Engineer: A lone tryptophan sits on a strand at this site on small ribosomal subunit protein bS6 from Vibrio cholerae serotype O1. The binder is an antibody Fv, numbered sequentially along each chain.

The target sequence is: MRHYEIVFMVHPDQSEQVAGMIERYTGSITEAGGKIHRLEDWGRRQLAYPINKLHKAHYVLMNVEADQAVVDELETAFRFNDAVLRNMIMRTKAAITEPSIMLKAREERVKRDEMKFDADVE

The starting Fv is: VH: QVQLVQSGAEVKKPGASVKVSCKASGYTFTVQYMHWVRQAPGQGLEWVGWIEPLSGLTFYAQKFRGRVTMTRDTSISTAYMELSRLRSDDTAVYYCARTRGYSIDWSLLYWGRGTLVTVSS VL: QAVLTQPPSVSGAPGQRVTISCTGSSSYNLGKKDVHWYQQLPGTAPKLLIYGNDERPSGVPDRFSGSKSGTSASLAITGLQAEDEADYYCQSSGSSPLRVVFGGGTQLTVL

Co-folded model of the target and the binder:
């Protein structure tokens, strides 16, 4: 078993299908004896460059432990799913279970907004 | 110190809806999953579903799909579970429970005290 | 019906060792899944006793231990005390890693 970081990008109009995709893809990993160490739904985000004339995509992050063959099957599943615009699969040295940089940046923004609200109320 | 404070007991008639709240404190609400688990009188624990508060992503047990809605208000660090078309067999204590850590192993370290929902004619 | 099967009750005298089993059905591959254990004292919310098959959260005494072998998990309680009289639940993921299932629970009686 090896560790992988997987990001897949879903057509922005297909957000209602994302939960089902996540369940299917994580299920295929665990059925083959793998594990899911981190799962983040980043929602719709602005693309740096258009893909198929789209300027946004729905991003999902997964960190998994799986055999290479299982990851290869997953990459194939991404390619055959018309709603999946792109995917990125990278090997990592270890399991990653801490919130991503993206989620930490969102957390810091929420904390700043809470501080502003407290100051306004005093 | 992590606390989960749930709303008070509810008495409902069959066919009604109930919305239970769970106010979180002592941690950053948006970076931990929140689960809902119920327990009918004299029975075991039954998983209802979870919500990821930052995105609003939800997963529900199949038994409750179509009748349960889980939401949150991140501005007040509060999760909600609403169950509609209530039946007498929905009478139970409903718990909110936060995961131990961020990882997807669903170990539930922090629990609210529970909210009794009684459904009777 | 139940994916995780526990005995409905077990008993032991003070100071003794008891074990509570949690067995996955034949189609449910518990060997590939982590098992967690909860204690529920009368009138209270469940408390996490064991996570990841054999890990103890801070504050749980080492007389509680967990193990997993094949399709069966086990919670062991040594040095049994009166306050251990409670219901105990095993828990794992469902047919999908995003879902949760609990065992039916085991009522422990301290004699």
């Amino acid at each position: 078993m090896r560790h992988y970081e997987i990001v897949f990008m879903v057509h922005p109009d297909q957000s209602e299908q994302v939960a089902g995709m996540i369940e299917r893809y994580t299920g295929s990993i665990t059925e083959a004896g793998g594990k899911i160490h981190r799962l983040e739904d980043w929602g719709r985000r602005q693309l740096a460059y258009p893909i198929n004339k789209l300027h946004k995509a729905h991003y999902v992050l997964m960190n998994v432990e799986a055999d290479q063959a299982v990851v290869d099957e997953l990459e194939t599943a991404f390619r055959f799913n018309d709603a999946v615009l792109r995917n990125m699969i990278m090997r990592t040295k270890a399991a990653i279970t801490e919130p991503s940089i993206m989620l930490k940046a969102r957390e810091e923004r929420v904390k700043r907004d809470e501080m502003k609200f407290d100051a306004d109320v005093e | 110190q992590v606390q989960l404070v749930q709303s008070g007991a509810e008495v409902k008639k069959p066919g009604a809806s109930v919305k239970v709240s769970c106010k979180a404190s002592g941690y950053t609400f948006t970076v931990q999953y929140m689960h809902w688990v119920r327990q009918a009188p004299g029975q075991g624990l039954e998983w209802v579903g979870w919500i990821e508060p930052l995105s609003g992503l939800t997963f529900y047990a199949q038994k409750f799909r179509g009748r349960v809605t889980m939401t949150r208000d991140t501005s007040i660090s509060t999760a909600y579970m609403e169950l509609s078309r209530l039946r007498s067999d929905d009478t139970a204590v409903y718990y909110c429970a936060r995961t131990r850590g961020y990882s997807i192993d669903w170990s539930l370290l922090y629990w609210g005290r529970g909210t009794l929902v009684t459904v009777s004619s | 019906q139940a994916v995780l099967t526990q005995p409905p009750s077990v008993s032991g005298a003070p100071g003794q060792r008891v074990t509570i089993s949690c067995t996955g059905s034949s189609s449910y591959n518990l060997g590939k899944k982590d098992v967690h254990w909860y204690q529920q004292l009368p009138g209270t919310a469940p408390k996490l006793l064991i996570y990841g098959n054999d890990e103890r959260p801070s504050g749980v005494p080492d007389r509680f231990s967990g193990s997993k072998s094949g399709t069966s998990a086990s919670l062991a309680i040594t040095g049994l005390q009166a306050e251990d009289e409670a219901d105990y639940y095993c828990q794992s993921s469902g047919s999908s890693p995003l879902r949760v299932v609990f065992g039916g629970g085991t009522q422990l009686t301290v004699l």

Analyst: Every structure and binding effect here is a computer prediction, with nothing measured.

Engineer: What does light P97H, in CDR-L3, do?

Analyst: It is predicted to weaken binding greatly. The proline rests against T26, G27 and T30 on a target helix, while the histidine design has no reliable pose. Glycine leaves a shallow hollow on a helix, which probably suits a compact ring better than a larger, polar one.

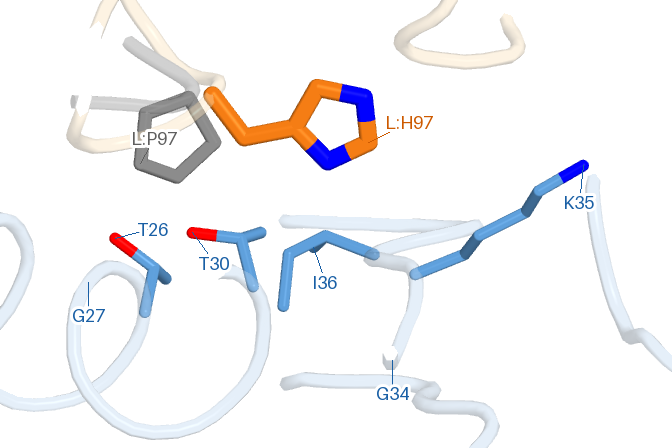
Light P97H, with the old side chain gray, the new one orange, and target T26, G27 and T30 among the residues in blue. Here and below, any dashes link polar atoms that lie close in one sampled model; the text goes by what most predictions agree on, which may be fewer bonds.

Engineer: And next door, light L98Y?

Analyst: Predicted affinity is lower. Leucine touches target I22 and E23 on the same helix. Tyrosine may be too bulky there, though its pose is too uncertain to tell.

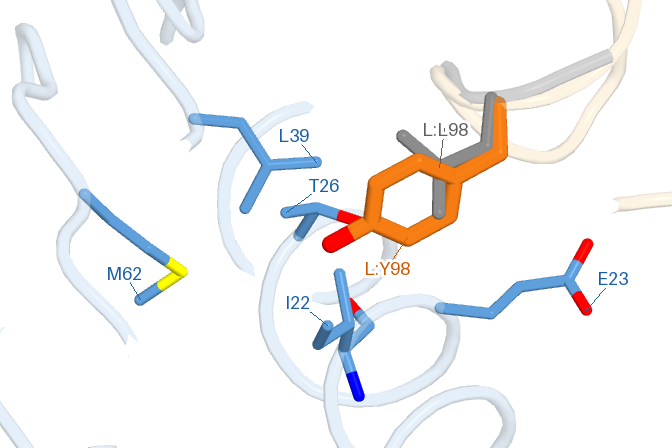
Light L98Y, laid onto the parent's pose, near target I22, E23 and T26.

Engineer: What about heavy I104V, in CDR-H3?

Analyst: Predicted affinity is about the same. Isoleucine lies against target R38 and L39, whereas valine meets I36. Elsewhere, light L98 picks up target L39, and heavy T28 loses its hydrogen bond to target E107. These changes may offset one another, and the start remains the parent.

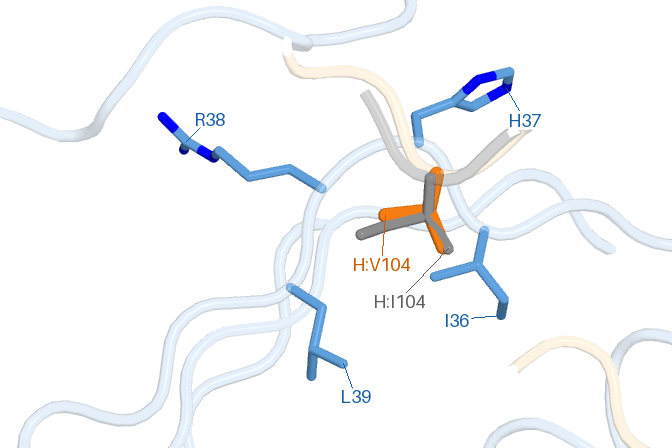
Heavy I104V beside target I36, H37, R38 and L39.

Engineer: How does heavy F59N, in CDR-H2, fare?

Analyst: The predicted effect is strongly negative. Phenylalanine covers target A19 and E23, and the asparagine design cannot be placed with confidence. A small amide probably cannot replace that broad nonpolar face against the helix.

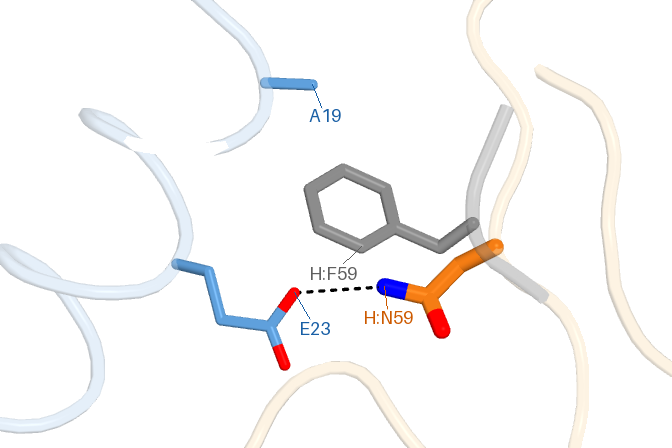
Heavy F59N with target A19 and E23.

Engineer: And heavy L54F, in the same loop?

Analyst: It is predicted to strengthen binding greatly. Phenylalanine keeps leucine's contacts with target L103 and R106 and also reaches the target's tryptophan, W42. The larger ring plausibly buries more surface against an aromatic partner. Heavy V31 also gains target P99, and heavy I104 gains target I36. This design becomes the parent.

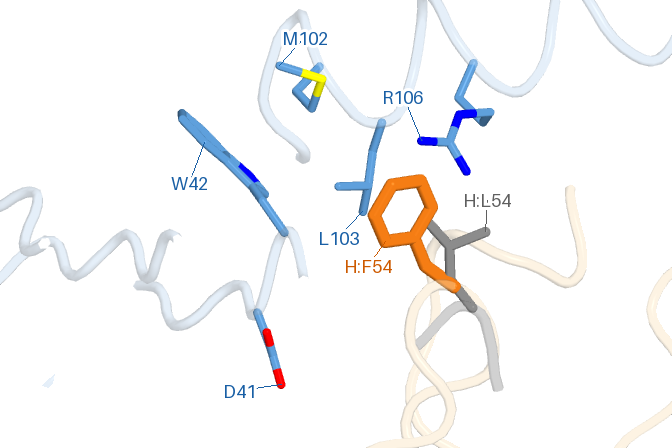
Heavy L54F among target W42, L103 and R106.

Engineer: On that parent, what does heavy I104Y do?

Analyst: Predicted affinity is much lower. Tyrosine retains target I36 and L39 but gives up R38. Light K32 also comes away from target G33, and light D34 loses its salt bridge to target K35. Since valine is tolerated without touching target R38, the likelier problem is a big ring disturbing the neighboring light chain contacts.

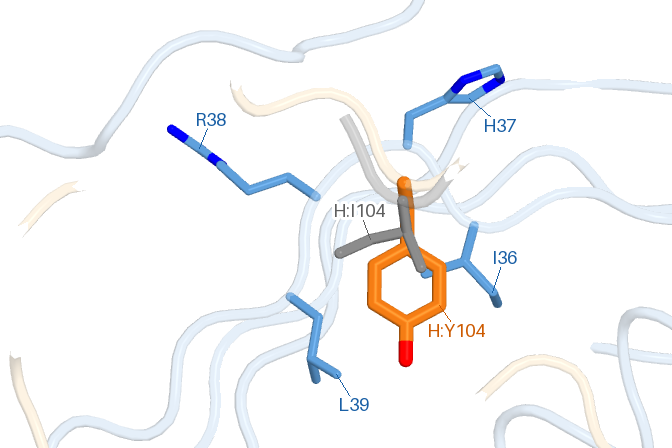
Heavy I104Y beside target I36, R38 and L39.

Engineer: What happens with heavy T30I, in CDR-H1?

Analyst: Binding is predicted to weaken sharply. In the parent, this threonine hydrogen-bonds to target E107. Isoleucine has no hydroxyl, and the Fv adopts a different pose, with the new side chain against target I36. That suggests the polar contact helps set the orientation.

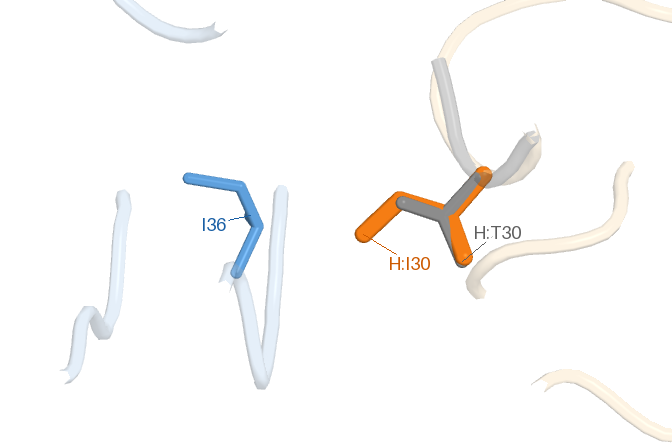
Heavy T30I near target I36, with the parent laid onto the new pose.

Engineer: And heavy Y102E, in CDR-H3?

Analyst: It has a large negative predicted effect. Tyrosine nestles among target R38, E40, E98, P99 and L103, and hydrogen-bonds to E40. No trustworthy pose emerges with glutamate, which presumably sacrifices the ring's packing while bringing negative charge toward acidic neighbors.

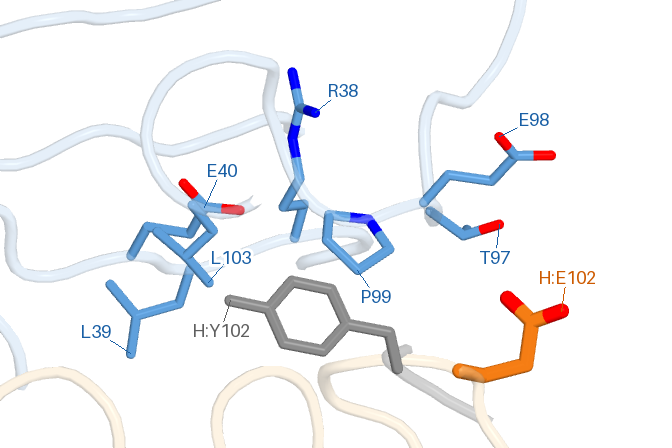
Heavy Y102E, laid onto the parent's pose, among target R38, E40, E98, P99 and L103.

Engineer: How about heavy T28A, in CDR-H1?

Analyst: Predicted affinity is far lower. Both side chains touch target E107, so the local contact doesn't explain it. The pose shifts, however: heavy F59 leaves target A19, heavy I104 leaves target I36, and heavy Y102 loses its hydrogen bond to target E40. Threonine may help seat the whole interface.

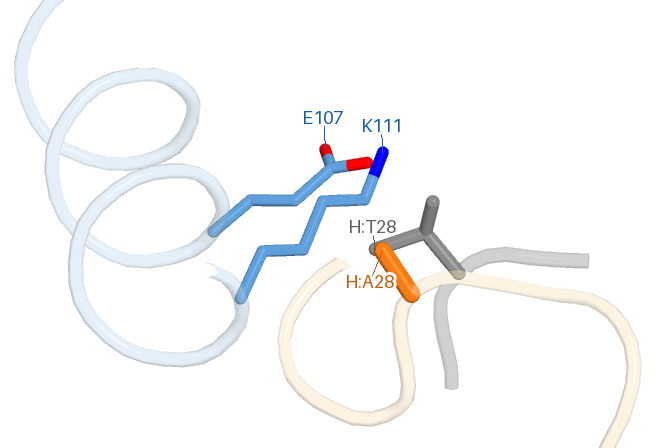
Heavy T28A with target E107 and K111.

Engineer: What does heavy E52F, in CDR-H2, do?

Analyst: Predicted affinity is higher. Glutamate only grazes target L103, whereas phenylalanine lies against E40 and D41. Heavy S55 also gains hydrogen bonds to the backbone and side chain of target D41. Removing a negative charge beside this acidic stretch probably helps, as may the added packing. This becomes the parent, carrying heavy L54F too.

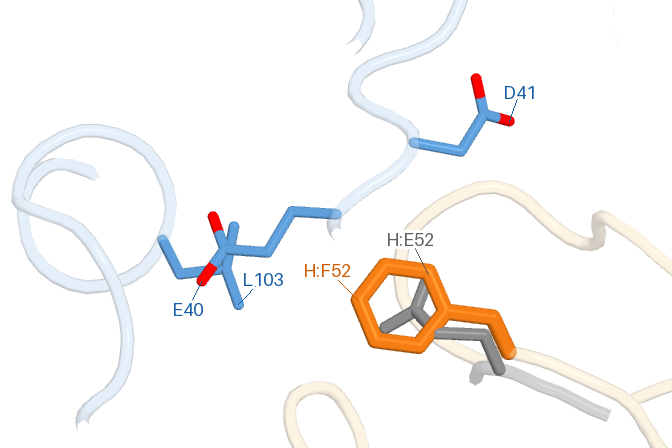
Heavy E52F near target E40, D41 and L103.

Engineer: And heavy I104L?

Analyst: The predicted effect is roughly neutral. Leucine meets target I36 and L39, just as isoleucine does in this parent. Taken with valine and tyrosine, that suggests a preference for modest aliphatic side chains, whatever their branching. Isoleucine stays.

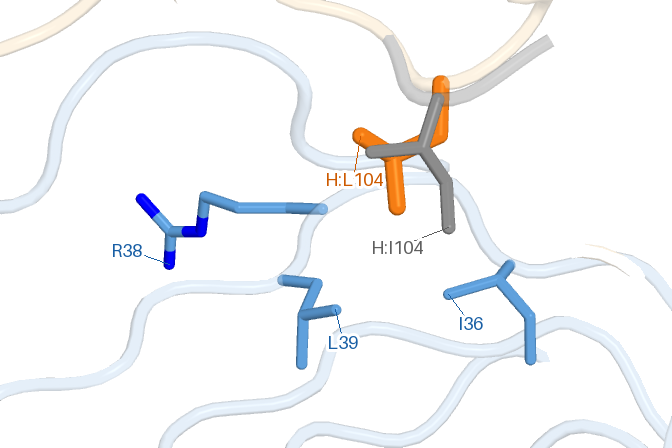
Heavy I104L beside target I36, R38 and L39.

Engineer: What about light K32R, in CDR-L1?

Analyst: Predicted affinity is essentially unchanged. Both residues hydrogen-bond to the backbone of target E31, and arginine adds contact with G33. Either long, positive donor seems to serve, and the parent keeps lysine.

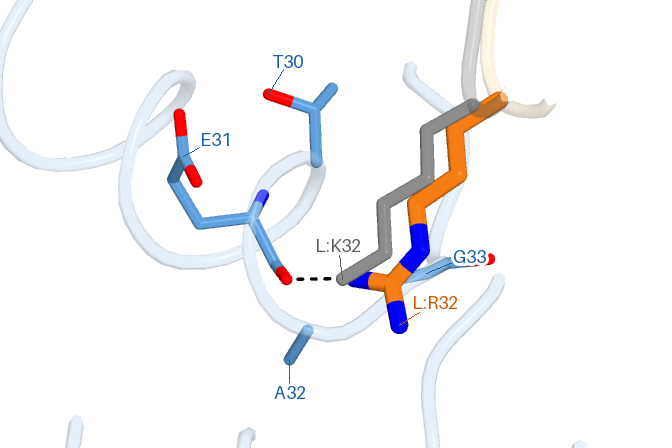
Light K32R near target E31, A32 and G33.

Engineer: How does light S96A, in CDR-L3, fare?

Analyst: It is predicted to leave binding about level. Alanine still touches target E23 but loses serine's hydrogen bond to it, while light L98 trades target I22 and E23 for T26 and L39. The hydroxyl may be dispensable because light R99 already forms a salt bridge with target E23. The edit is not carried forward.

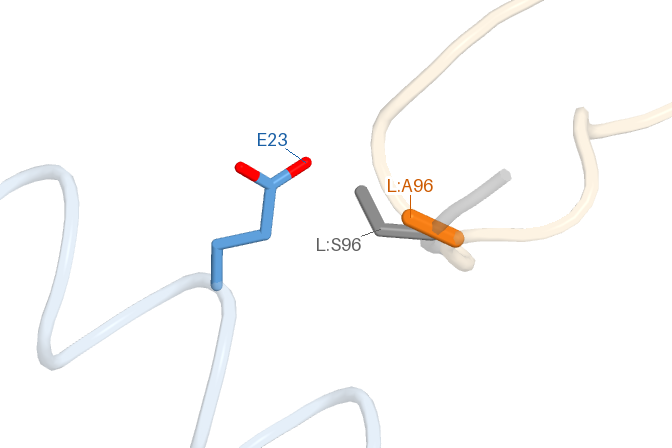
Light S96A with target E23.

Engineer: And heavy V31G, in CDR-H1?

Analyst: Predicted affinity hardly moves. Valine contacts target P99 and L103, while glycine merely brushes L103. Heavy F54 gains target M102, which may compensate. The parent retains valine.

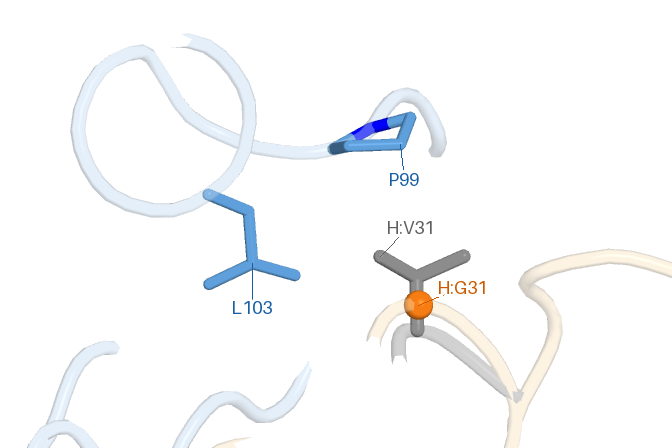
Heavy V31G beside target P99 and L103.

Engineer: What happens with heavy S55Y, in CDR-H2?

Analyst: The predicted effect is negative. Tyrosine spreads across target D41, W42, G43 and H58, but serine's hydrogen bonds to D41 disappear, and heavy F52 loses contact with that aspartate too. The wider surface apparently fails to repay the loss of a close polar fit.

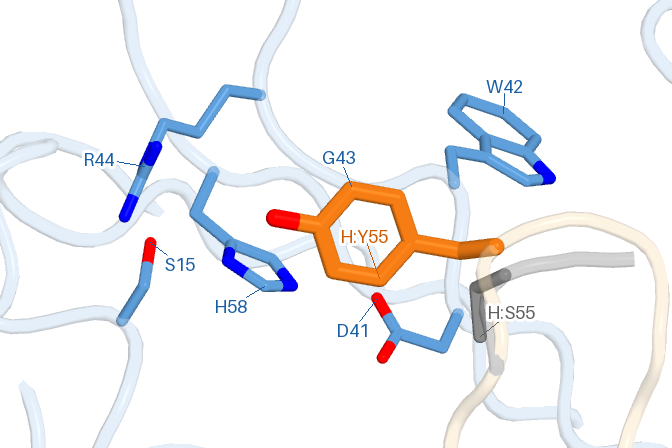
Heavy S55Y among target D41, W42, G43 and H58.

Engineer: Which design is best overall?

Analyst: The one combining heavy E52F and L54F. Its predicted affinity is far higher than the start's, and its interface is modelled with confidence.

Its sequence is: VH: QVQLVQSGAEVKKPGASVKVSCKASGYTFTVQYMHWVRQAPGQGLEWVGWIFPFSGLTFYAQKFRGRVTMTRDTSISTAYMELSRLRSDDTAVYYCARTRGYSIDWSLLYWGRGTLVTVSS VL: QAVLTQPPSVSGAPGQRVTISCTGSSSYNLGKKDVHWYQQLPGTAPKLLIYGNDERPSGVPDRFSGSKSGTSASLAITGLQAEDEADYYCQSSGSSPLRVVFGGGTQLTVL

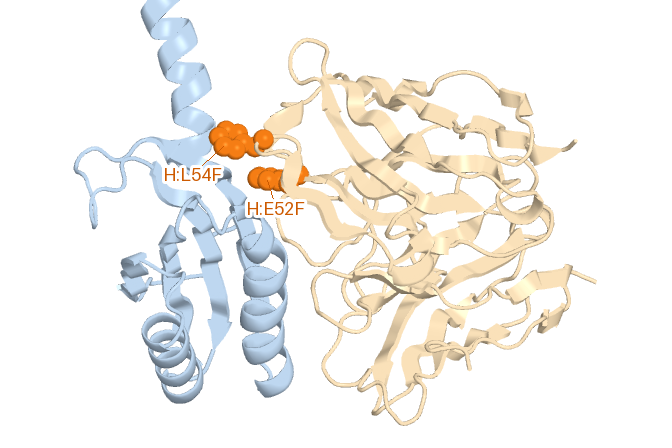
The whole final complex, with the target pale blue, the binder pale orange, and the side chains of heavy E52F and L54F as orange spheres.

Engineer: So what does this target want from a binder?

Analyst: Along the target strand from E40 to W42, the predictions favor aromatic rings alongside well-placed hydrogen bonds. Heavy F52 covers target E40 and D41, heavy F54 reaches target W42, and heavy Y102 bonds to target E40. Heavy 55 does better as a small serine bonding to target D41, and heavy 104 suits a modest aliphatic residue near target I36 and L39.

On the target helix from A19 to T30, they favor the ring of heavy F59, compact light P97 and aliphatic light L98. Near target E107, they favor keeping the threonines at heavy 28 and 30. Heavy 31, light 32 and light 96 appear more forgiving, though each has only one substitution to judge by.

The predictions argue against acidic side chains at heavy 52 and 102, a small polar one at heavy 59, and bulky rings at heavy 55, heavy 104, light 97 and light 98. They favor an added ring only where it gains contact and leaves the surrounding hydrogen bonds and salt bridges intact.